# Mutating a minibinder against HmoA

The target is HmoA, a heme-degrading monooxygenase from Thermosporothrix. The site combines an exposed beta strand near the end of its chain with the helices beside it.

Target sequence: MFIMQASFEVARQFEDRMQAKYRKDREAIKEAEGNIAYECWRREHDTTVEYVFVSKWEQEADFKKWISRDAHKQEHREQIQRRRAGEDDGFSVKKVLHSFELFV

The starting minibinder, 80 residues long: GRERVELAREPDGVLVRERTVDGDIVTERYTVESPRGVLIYIGRRRRNEPPESQEDLLNLLLIAAPEFEDVVREAIRRLQ

Structure prediction before any mutation:
Amino acid sequence: MFIMQASFEVARQFEDRMQAKYRKDREAIKEAEGNIAYECWRREHDTTVEYVFVSKWEQEADFKKWISRDAHKQEHREQIQRRRAGEDDGFSVKKVLHSFELFV
Amino acid sequence: GRERVELAREPDGVLVRERTVDGDIVTERYTVESPRGVLIYIGRRRRNEPPESQEDLLNLLLIAAPEFEDVVREAIRRLQ
Repeated sequence: MFIMQASFEVARQFEDRMQAKYRKDREAIKEAEGNIAYECWRREHDTTVEYVFVSKWEQEADFKKWISRDAHKQEHREQIQRRRAGEDDGFSVKKVLHSFELFV
Repeated sequence: GRERVELAREPDGVLVRERTVDGDIVTERYTVESPRGVLIYIGRRRRNEPPESQEDLLNLLLIAAPEFEDVVREAIRRLQ
């Protein structure tokens, strides 16, 4: 079993982006082969908010397929295009990725 | 033991790998610091297990954290 804990910490003004990501991903992951579990944790800090996406997979390859899906790639291409067109609004993120294995 | 290696440097970001050994546990920490934010990836393995392919790991980071694309792609290029 492969476990990914992905923490996203953003300024409070960008919280809507994390919530939109969660709502979209929680529906899309229902169709993801090899997914065992998915949940999202939230906590507030003084000037930021942290969203932690925890997913469990039968194999690491299943997780890699999930994050490389066409919809995810298209979303990232659009974000890059906005930045290059000068439509970037100063969005900044602290991402912390922890991988785990099931201890038995 | 502790090892620190700069894997890539771009004008707006530096990717560093730190490896720490504590008994049987090896911890590898990948860090990018940039104006676009911070990326930290932490992986752990037992000392007698083969390490994860660095190319596979860097490709994972490229997909999971496109905000840091420039420095991650440079690190991948340097492997080749």

The structures here are computed, not measured, so every effect on binding is a prediction.

At the start, binder residues Arg36, Val38, Ile40 and Ile42 pair backbone to backbone with the target strand from Val93 to Ser99. The binder's first helix and the loop after it rest against the target's helices. Each step mutates the running best, initially this design, and is compared with it.

1. Would the binder bind better or worse after Ile40 to Lys and Ala64 to Ser? Worse, the prediction says. Both positions keep their backbone hydrogen bonds, and Lys40 still touches target Val96, but it brings a positive charge near target Lys94. Repulsion is a plausible cause, though the serine in the first helix may contribute.

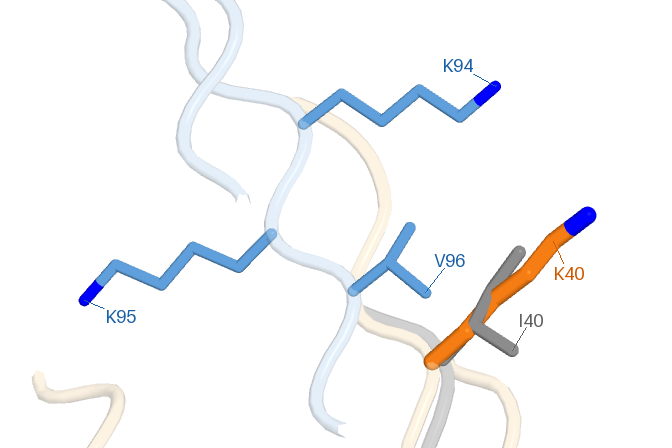
Ile40 to Lys beside target Lys94, Lys95 and Val96, with the old side chain gray, the new one orange and target residues blue. Each close-up shows one of several predicted models, with close polar atoms joined by dashes; only those that persist from model to model count as bonds in the text.

2. Is it true that Tyr41 to Leu would leave binding unaffected? No, predicted binding drops. On the binder's pairing strand, leucine still lies against target Leu97 but has no hydroxyl to hydrogen bond with target Ser99. Losing that bond, or the broad ring, may be the cost.

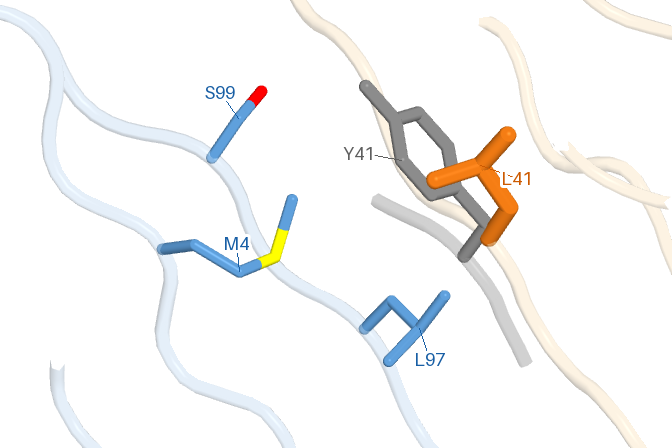
Tyr41 to Leu, with target Met4, Leu97 and Ser99.

3. Where does Arg36 to Tyr with Glu67 to Gln belong: stronger binder, weaker binder or no change? Weaker, as modeled. Tyr36 removes a like charge near target Arg83 but trades backbone pairing with target Val93 for a bond to Ser92. In another loop, Gln67 replaces a salt bridge to target Lys95 with hydrogen bonds to it and His76. New contacts elsewhere, including a salt bridge from binder Asp70 to target Arg84, apparently do not compensate.

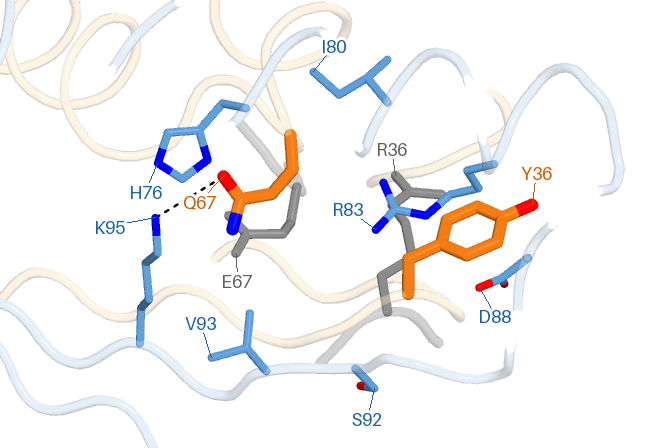
Arg36 to Tyr and Glu67 to Gln, with target His76, Arg83, Ser92, Val93 and Lys95.

4. Would Tyr41 to Asp set this binder back? Yes, predicted binding worsens greatly. Tyrosine contacts target Leu97 and Ser99, whereas the variant cannot be placed reliably, so its contacts are unknown. A short, charged side chain is probably a poor neighbor for that hydrophobic leucine.

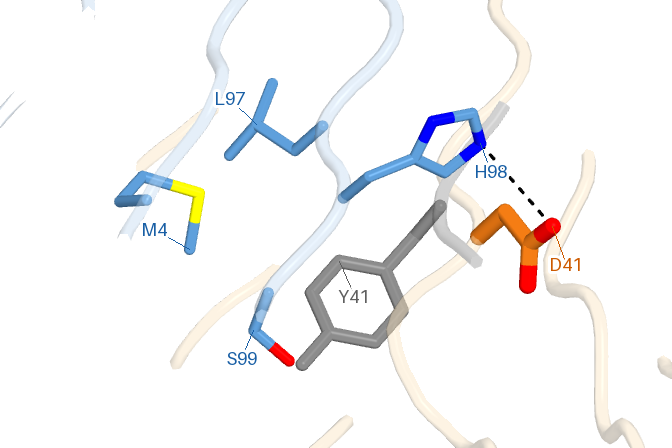
Tyr41 to Asp, with target Met4, Leu97, His98 and Ser99.

5. Does the variant with Pro66 to Val and Phe68 to Tyr bind less or more avidly than the running best? Less avidly, by prediction. In the loop after the first helix, Val66 reaches target Gln79 and Ile80 as well as His76, while residue 68 still only grazes target Val93. Salt bridges appear elsewhere, but binder Leu39 and Tyr41 let go of target Leu97 and Ser99, respectively. These mixed changes offer no clear explanation.

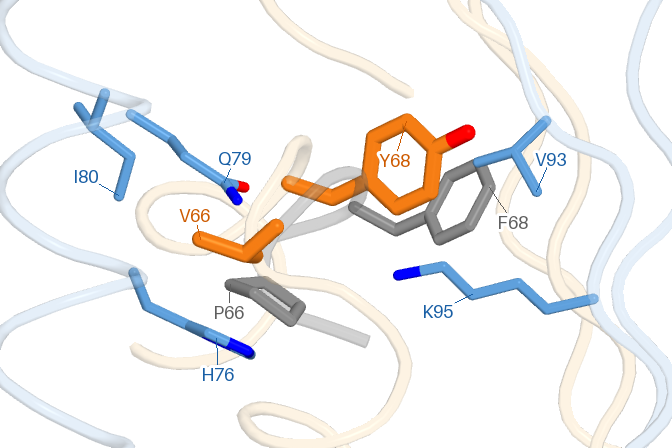
Pro66 to Val and Phe68 to Tyr, with target His76, Gln79, Ile80 and Val93.

6. Do Gly43 to Lys and Glu55 to Ala make this a better binder? Yes, they are predicted to, and both are carried forward. On the pairing strand, a glycine that hardly reaches target Ser99 becomes a lysine that forms a salt bridge with target Glu60. Helix position 55 has no lasting target contact either way. The bridge is a plausible reason, though neither mutation is tested alone. The gain comes despite binder Leu39 losing target Leu97 and binder Tyr41 losing its bond to Ser99.

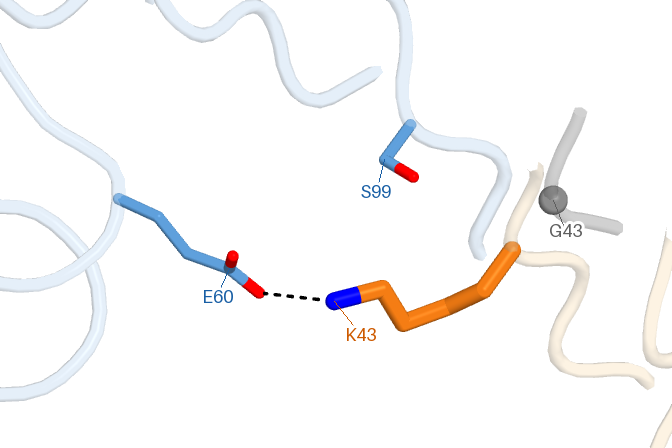
Gly43 to Lys, with target Glu60 and Ser99.

7. Would binding be better or worse after Arg36 to Tyr and Asp70 to Glu? Worse, as computed. Tyr36 keeps its contacts with target Arg83 and Val93 but lacks the backbone bond to target Ser92 that arginine now makes. Position 70, in the second helix, stays at the fringe of the interface. Removing the like charge beside Arg83 again brings no net benefit, though either mutation could be responsible.

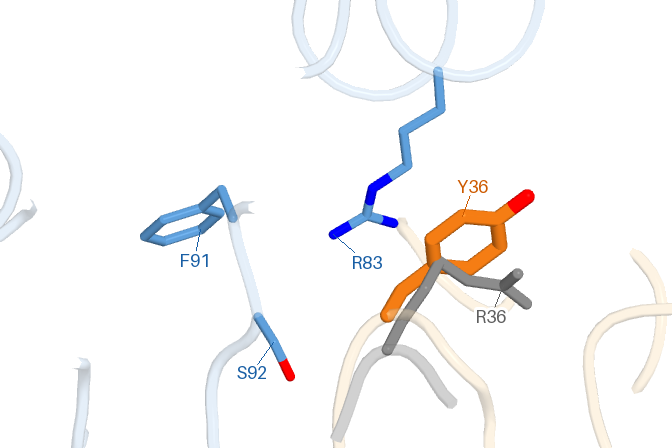
Arg36 to Tyr, with target Arg83, Phe91 and Ser92.

8. Is it true that Tyr41 to Leu and Lys43 to His would leave binding untouched? No, modeled binding falls sharply. Leu41 still meets target Leu97, but histidine, shorter than lysine and mostly neutral, loses the salt bridge to target Glu60. That loss probably adds to the penalty leucine shows alone in step 2.

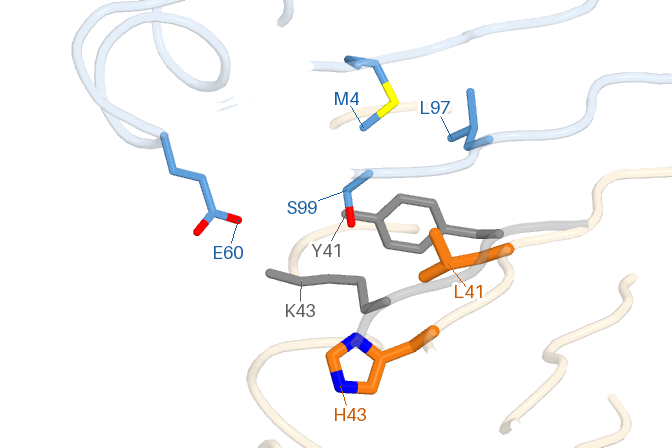
Tyr41 to Leu and Lys43 to His, with target Met4, Glu60, Leu97 and Ser99.

9. Which bin suits Lys43 to Arg: stronger, weaker or no change? Weaker, the prediction says. Both side chains form the salt bridge with target Glu60, so the contacts do not explain the drop. Arginine's broader charged tip may fit less comfortably.

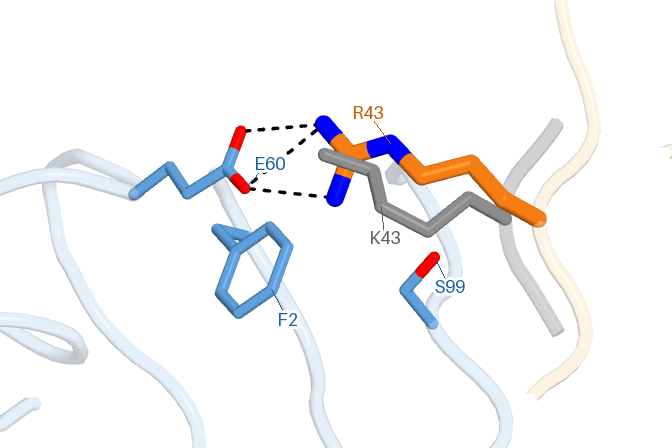
Lys43 to Arg, with target Phe2, Glu60 and Ser99.

10. Would Leu39 to Ala with Ile42 to Val be a move backward? Yes, binding is expected to worsen. Both mutations shrink side chains on the pairing strand. Ala39 nearly loses touch with target Lys95, while Val42 keeps its backbone bond to target Leu97 and its contact with His98. Less buried surface is a likely cause, with neither mutation's share isolated.

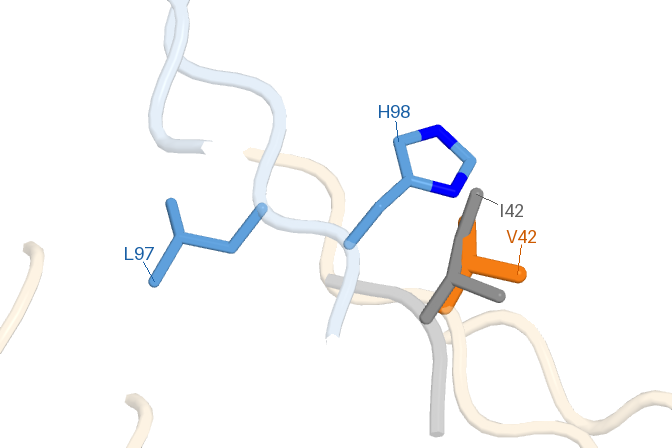
Ile42 to Val, with target Leu97 and His98.

11. Does the Pro66 to Ser variant bind less or more avidly than the running best? Less avidly, as modeled. Serine stays against target His76, adds a hydrogen bond to it and reaches target Ile80, so lost contacts are not the explanation. Proline's ring restricts the backbone and may hold this loop in a useful shape, which would also fit step 5.

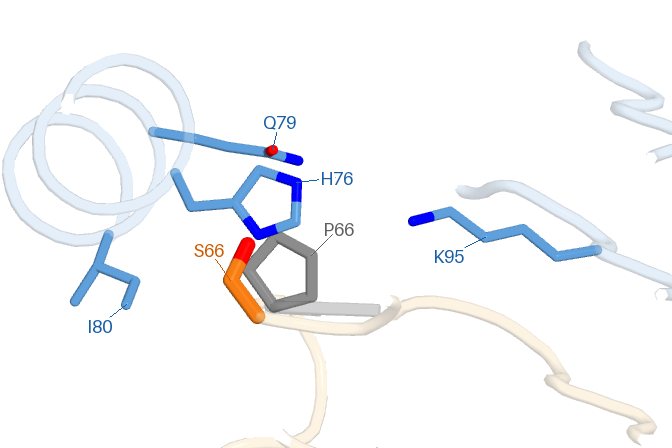
Pro66 to Ser, with target His76, Gln79, Ile80 and Lys95.

12. Does Glu52 to Lys make this a better binder? No, it is predicted to be a worse one. This loop residue sits between opposite target charges: glutamate pairs with Lys64 while lying near Glu60, and lysine pairs with Glu60 while lying near Lys64. Each has an attraction and a repulsion, and the pairing strand even gains contacts, so the reason for the drop is unclear.

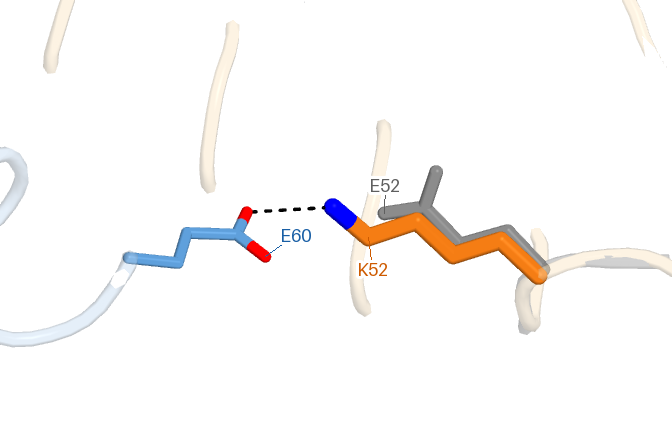
Glu52 to Lys near target Glu60, with the old binder laid onto the new pose.

13. Would the binder bind better or worse after Ile63 to Asp? Better, by prediction, and this becomes the running best. Sitting in the first helix, aspartate keeps isoleucine's contacts with target Ile67 and Ser68 and adds backbone hydrogen bonds to target His72 and His76. A smaller, polar residue may let the helix settle more closely against this partly polar surface.

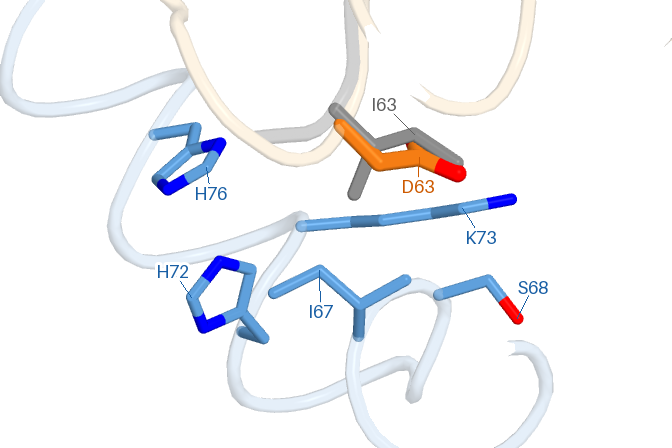
Ile63 to Asp, with target Ile67, Ser68, His72, Lys73 and His76.

14. Is it true that Glu52 to Trp and Glu69 to Asn would leave binding as it is? No, computed binding drops steeply. Trp52 lies against target Glu60, Phe63 and Lys64 and hydrogen bonds to Glu60, but gives up the salt bridge to Lys64. In the second helix, Glu69 touches target Ile80 and forms salt bridges with Arg83 and Arg84, and asparagine loses all of these. The added packing probably cannot replace the charge pairs lost at the two positions.

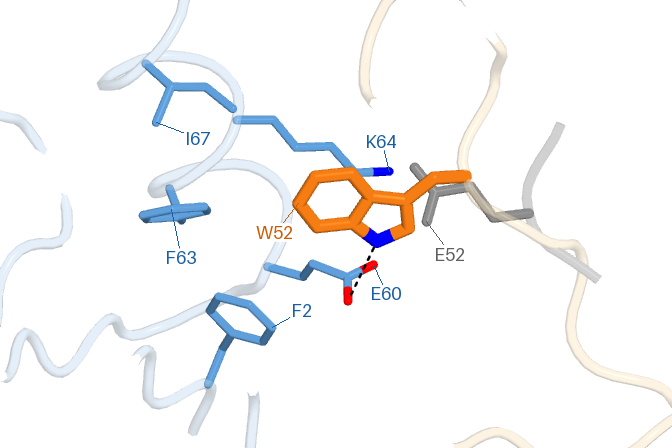
Glu52 to Trp, with target Glu60, Phe63 and Lys64.

15. Stronger, weaker or no change: where does Leu39 to Ile fall? Weaker, as predicted. Either side chain rests on target Lys95, but in the variant binder Arg36 loses its backbone pairing with target Val93, and binder Glu67 loses contacts with target Gln79 and Val93. Isoleucine branches closer to the backbone, which may nudge the strand out of place.

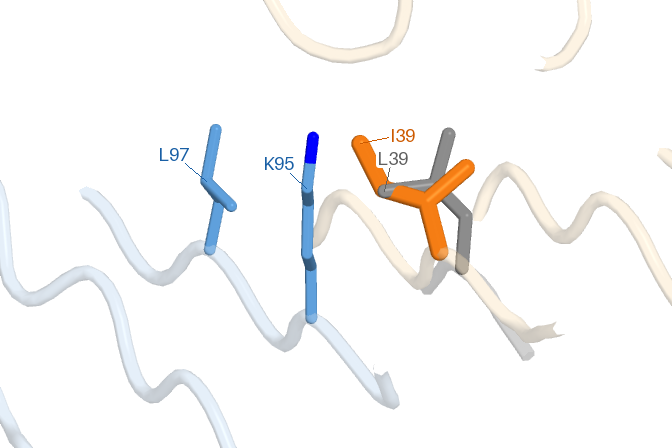
Leu39 to Ile, with target Lys95 and Leu97.

16. Would Gly37 to Lys with Pro66 to His be a setback? Yes, predicted binding is far worse. Beforehand, Gly37 on the pairing strand skims target Ser92 and Val93, and Pro66 sits against target His76 and Ile80. The variant has no dependable placement. Larger side chains could crowd either spot, or the backbone may need its glycine or proline.

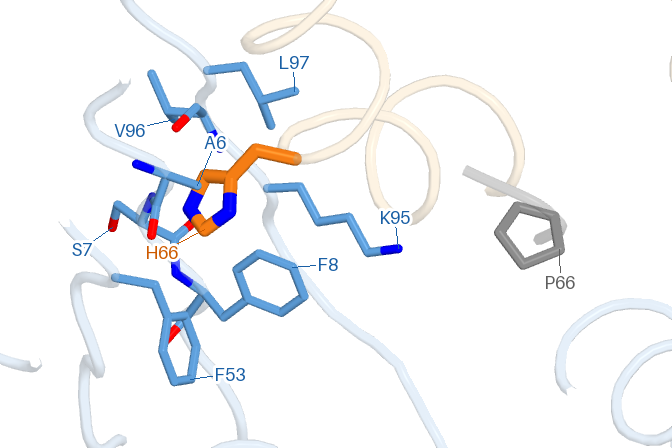
Pro66 to His, with the variant laid onto the earlier design's pose and target Ala6, Phe8, Phe53 and Lys95 to Leu97 shown.

17. Does the Ile42 to Leu variant bind less or more avidly than the running best? Less avidly, as computed. Leucine retains the backbone bond to target Leu97 and the contact with His98, though binder Glu67 loses its hydrogen bond to target Gln79. The local contacts do not explain the result, but isoleucine's particular size and shape may suit this strand position.

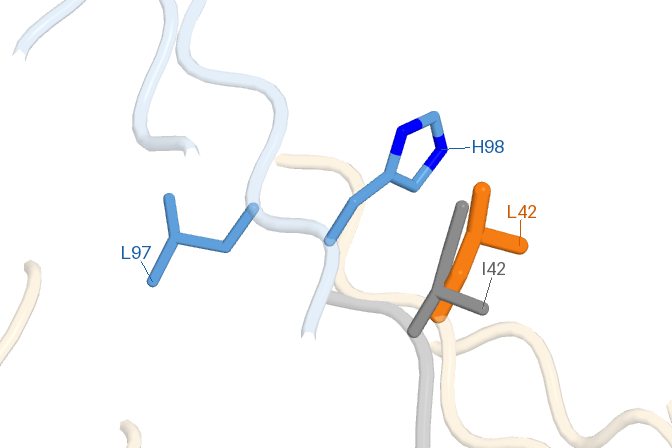
Ile42 to Leu, with target Leu97 and His98.

18. Do Val32 to Thr and Phe68 to Asn make this a better binder? Yes, predicted binding improves, and both are kept. Neither position 32, on the third strand, nor loop position 68 holds a target contact before or after, so the effect seems indirect and cannot be assigned to one mutation. Binder Asp63 gains a salt bridge to target Lys73, binder Leu39 regains target Leu97, and binder Leu60 shifts from target Ile67 to Lys64. Binder Glu67 releases target Gln79 and Val93.

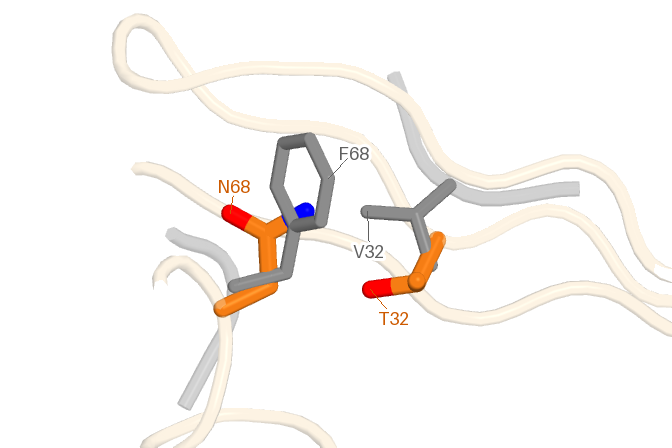
Phe68 to Asn and Val32 to Thr, with no target residue close enough to be drawn.

The best design overall comes from step 18 and is predicted to bind far better than the start. It carries Val32 to Thr, Gly43 to Lys, Glu55 to Ala, Ile63 to Asp and Phe68 to Asn, and its interface is modeled with confidence.

Final sequence: GRERVELAREPDGVLVRERTVDGDIVTERYTTESPRGVLIYIKRRRRNEPPESQADLLNLLLDAAPENEDVVREAIRRLQ

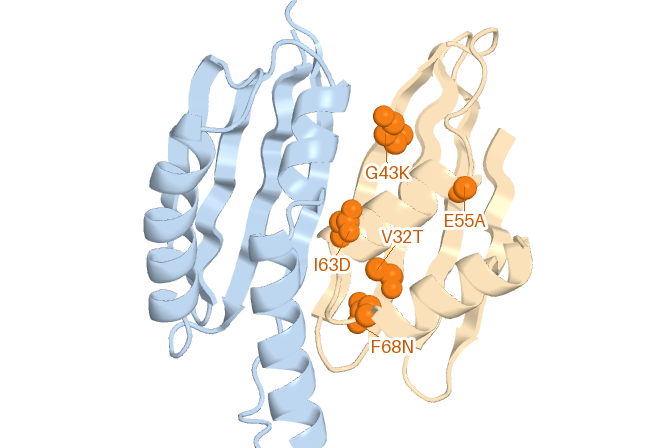
The whole final complex, with the target pale blue, the binder pale orange and side chains that differ from the start as orange spheres.

## What HmoA wants from a binder

The predictions favor a binder strand that pairs with target Val93, Lys95 and Leu97 through the backbones of Arg36, Val38, Ile40 and Ile42. Its side chains need hydrophobic bulk of a particular shape, with Leu39 covering target Lys95 and Leu97, Ile40 on Val96, Tyr41 on Leu97 and Ile42 on His98. Even exchanging leucine and isoleucine at 39 or 42 weakens predicted binding, and aspartate at 41 is especially costly.

Around that strand, the models favor complementary charges: binder Lys43 with target Glu60, binder Glu52 with target Lys64, binder Asp63 with target Lys73 and binder Glu67 with target Lys95. They prefer lysine to arginine at 43, and proline at 66 against target His76.

The predictions argue against a positive charge beside target Lys94, trading salt bridges for neutral contacts, and enlarging binder positions 37 and 66 together, although these warnings come from paired mutations. They also give little reason to chase extra contacts for their own sake, since several variants add contacts and are still predicted to bind worse.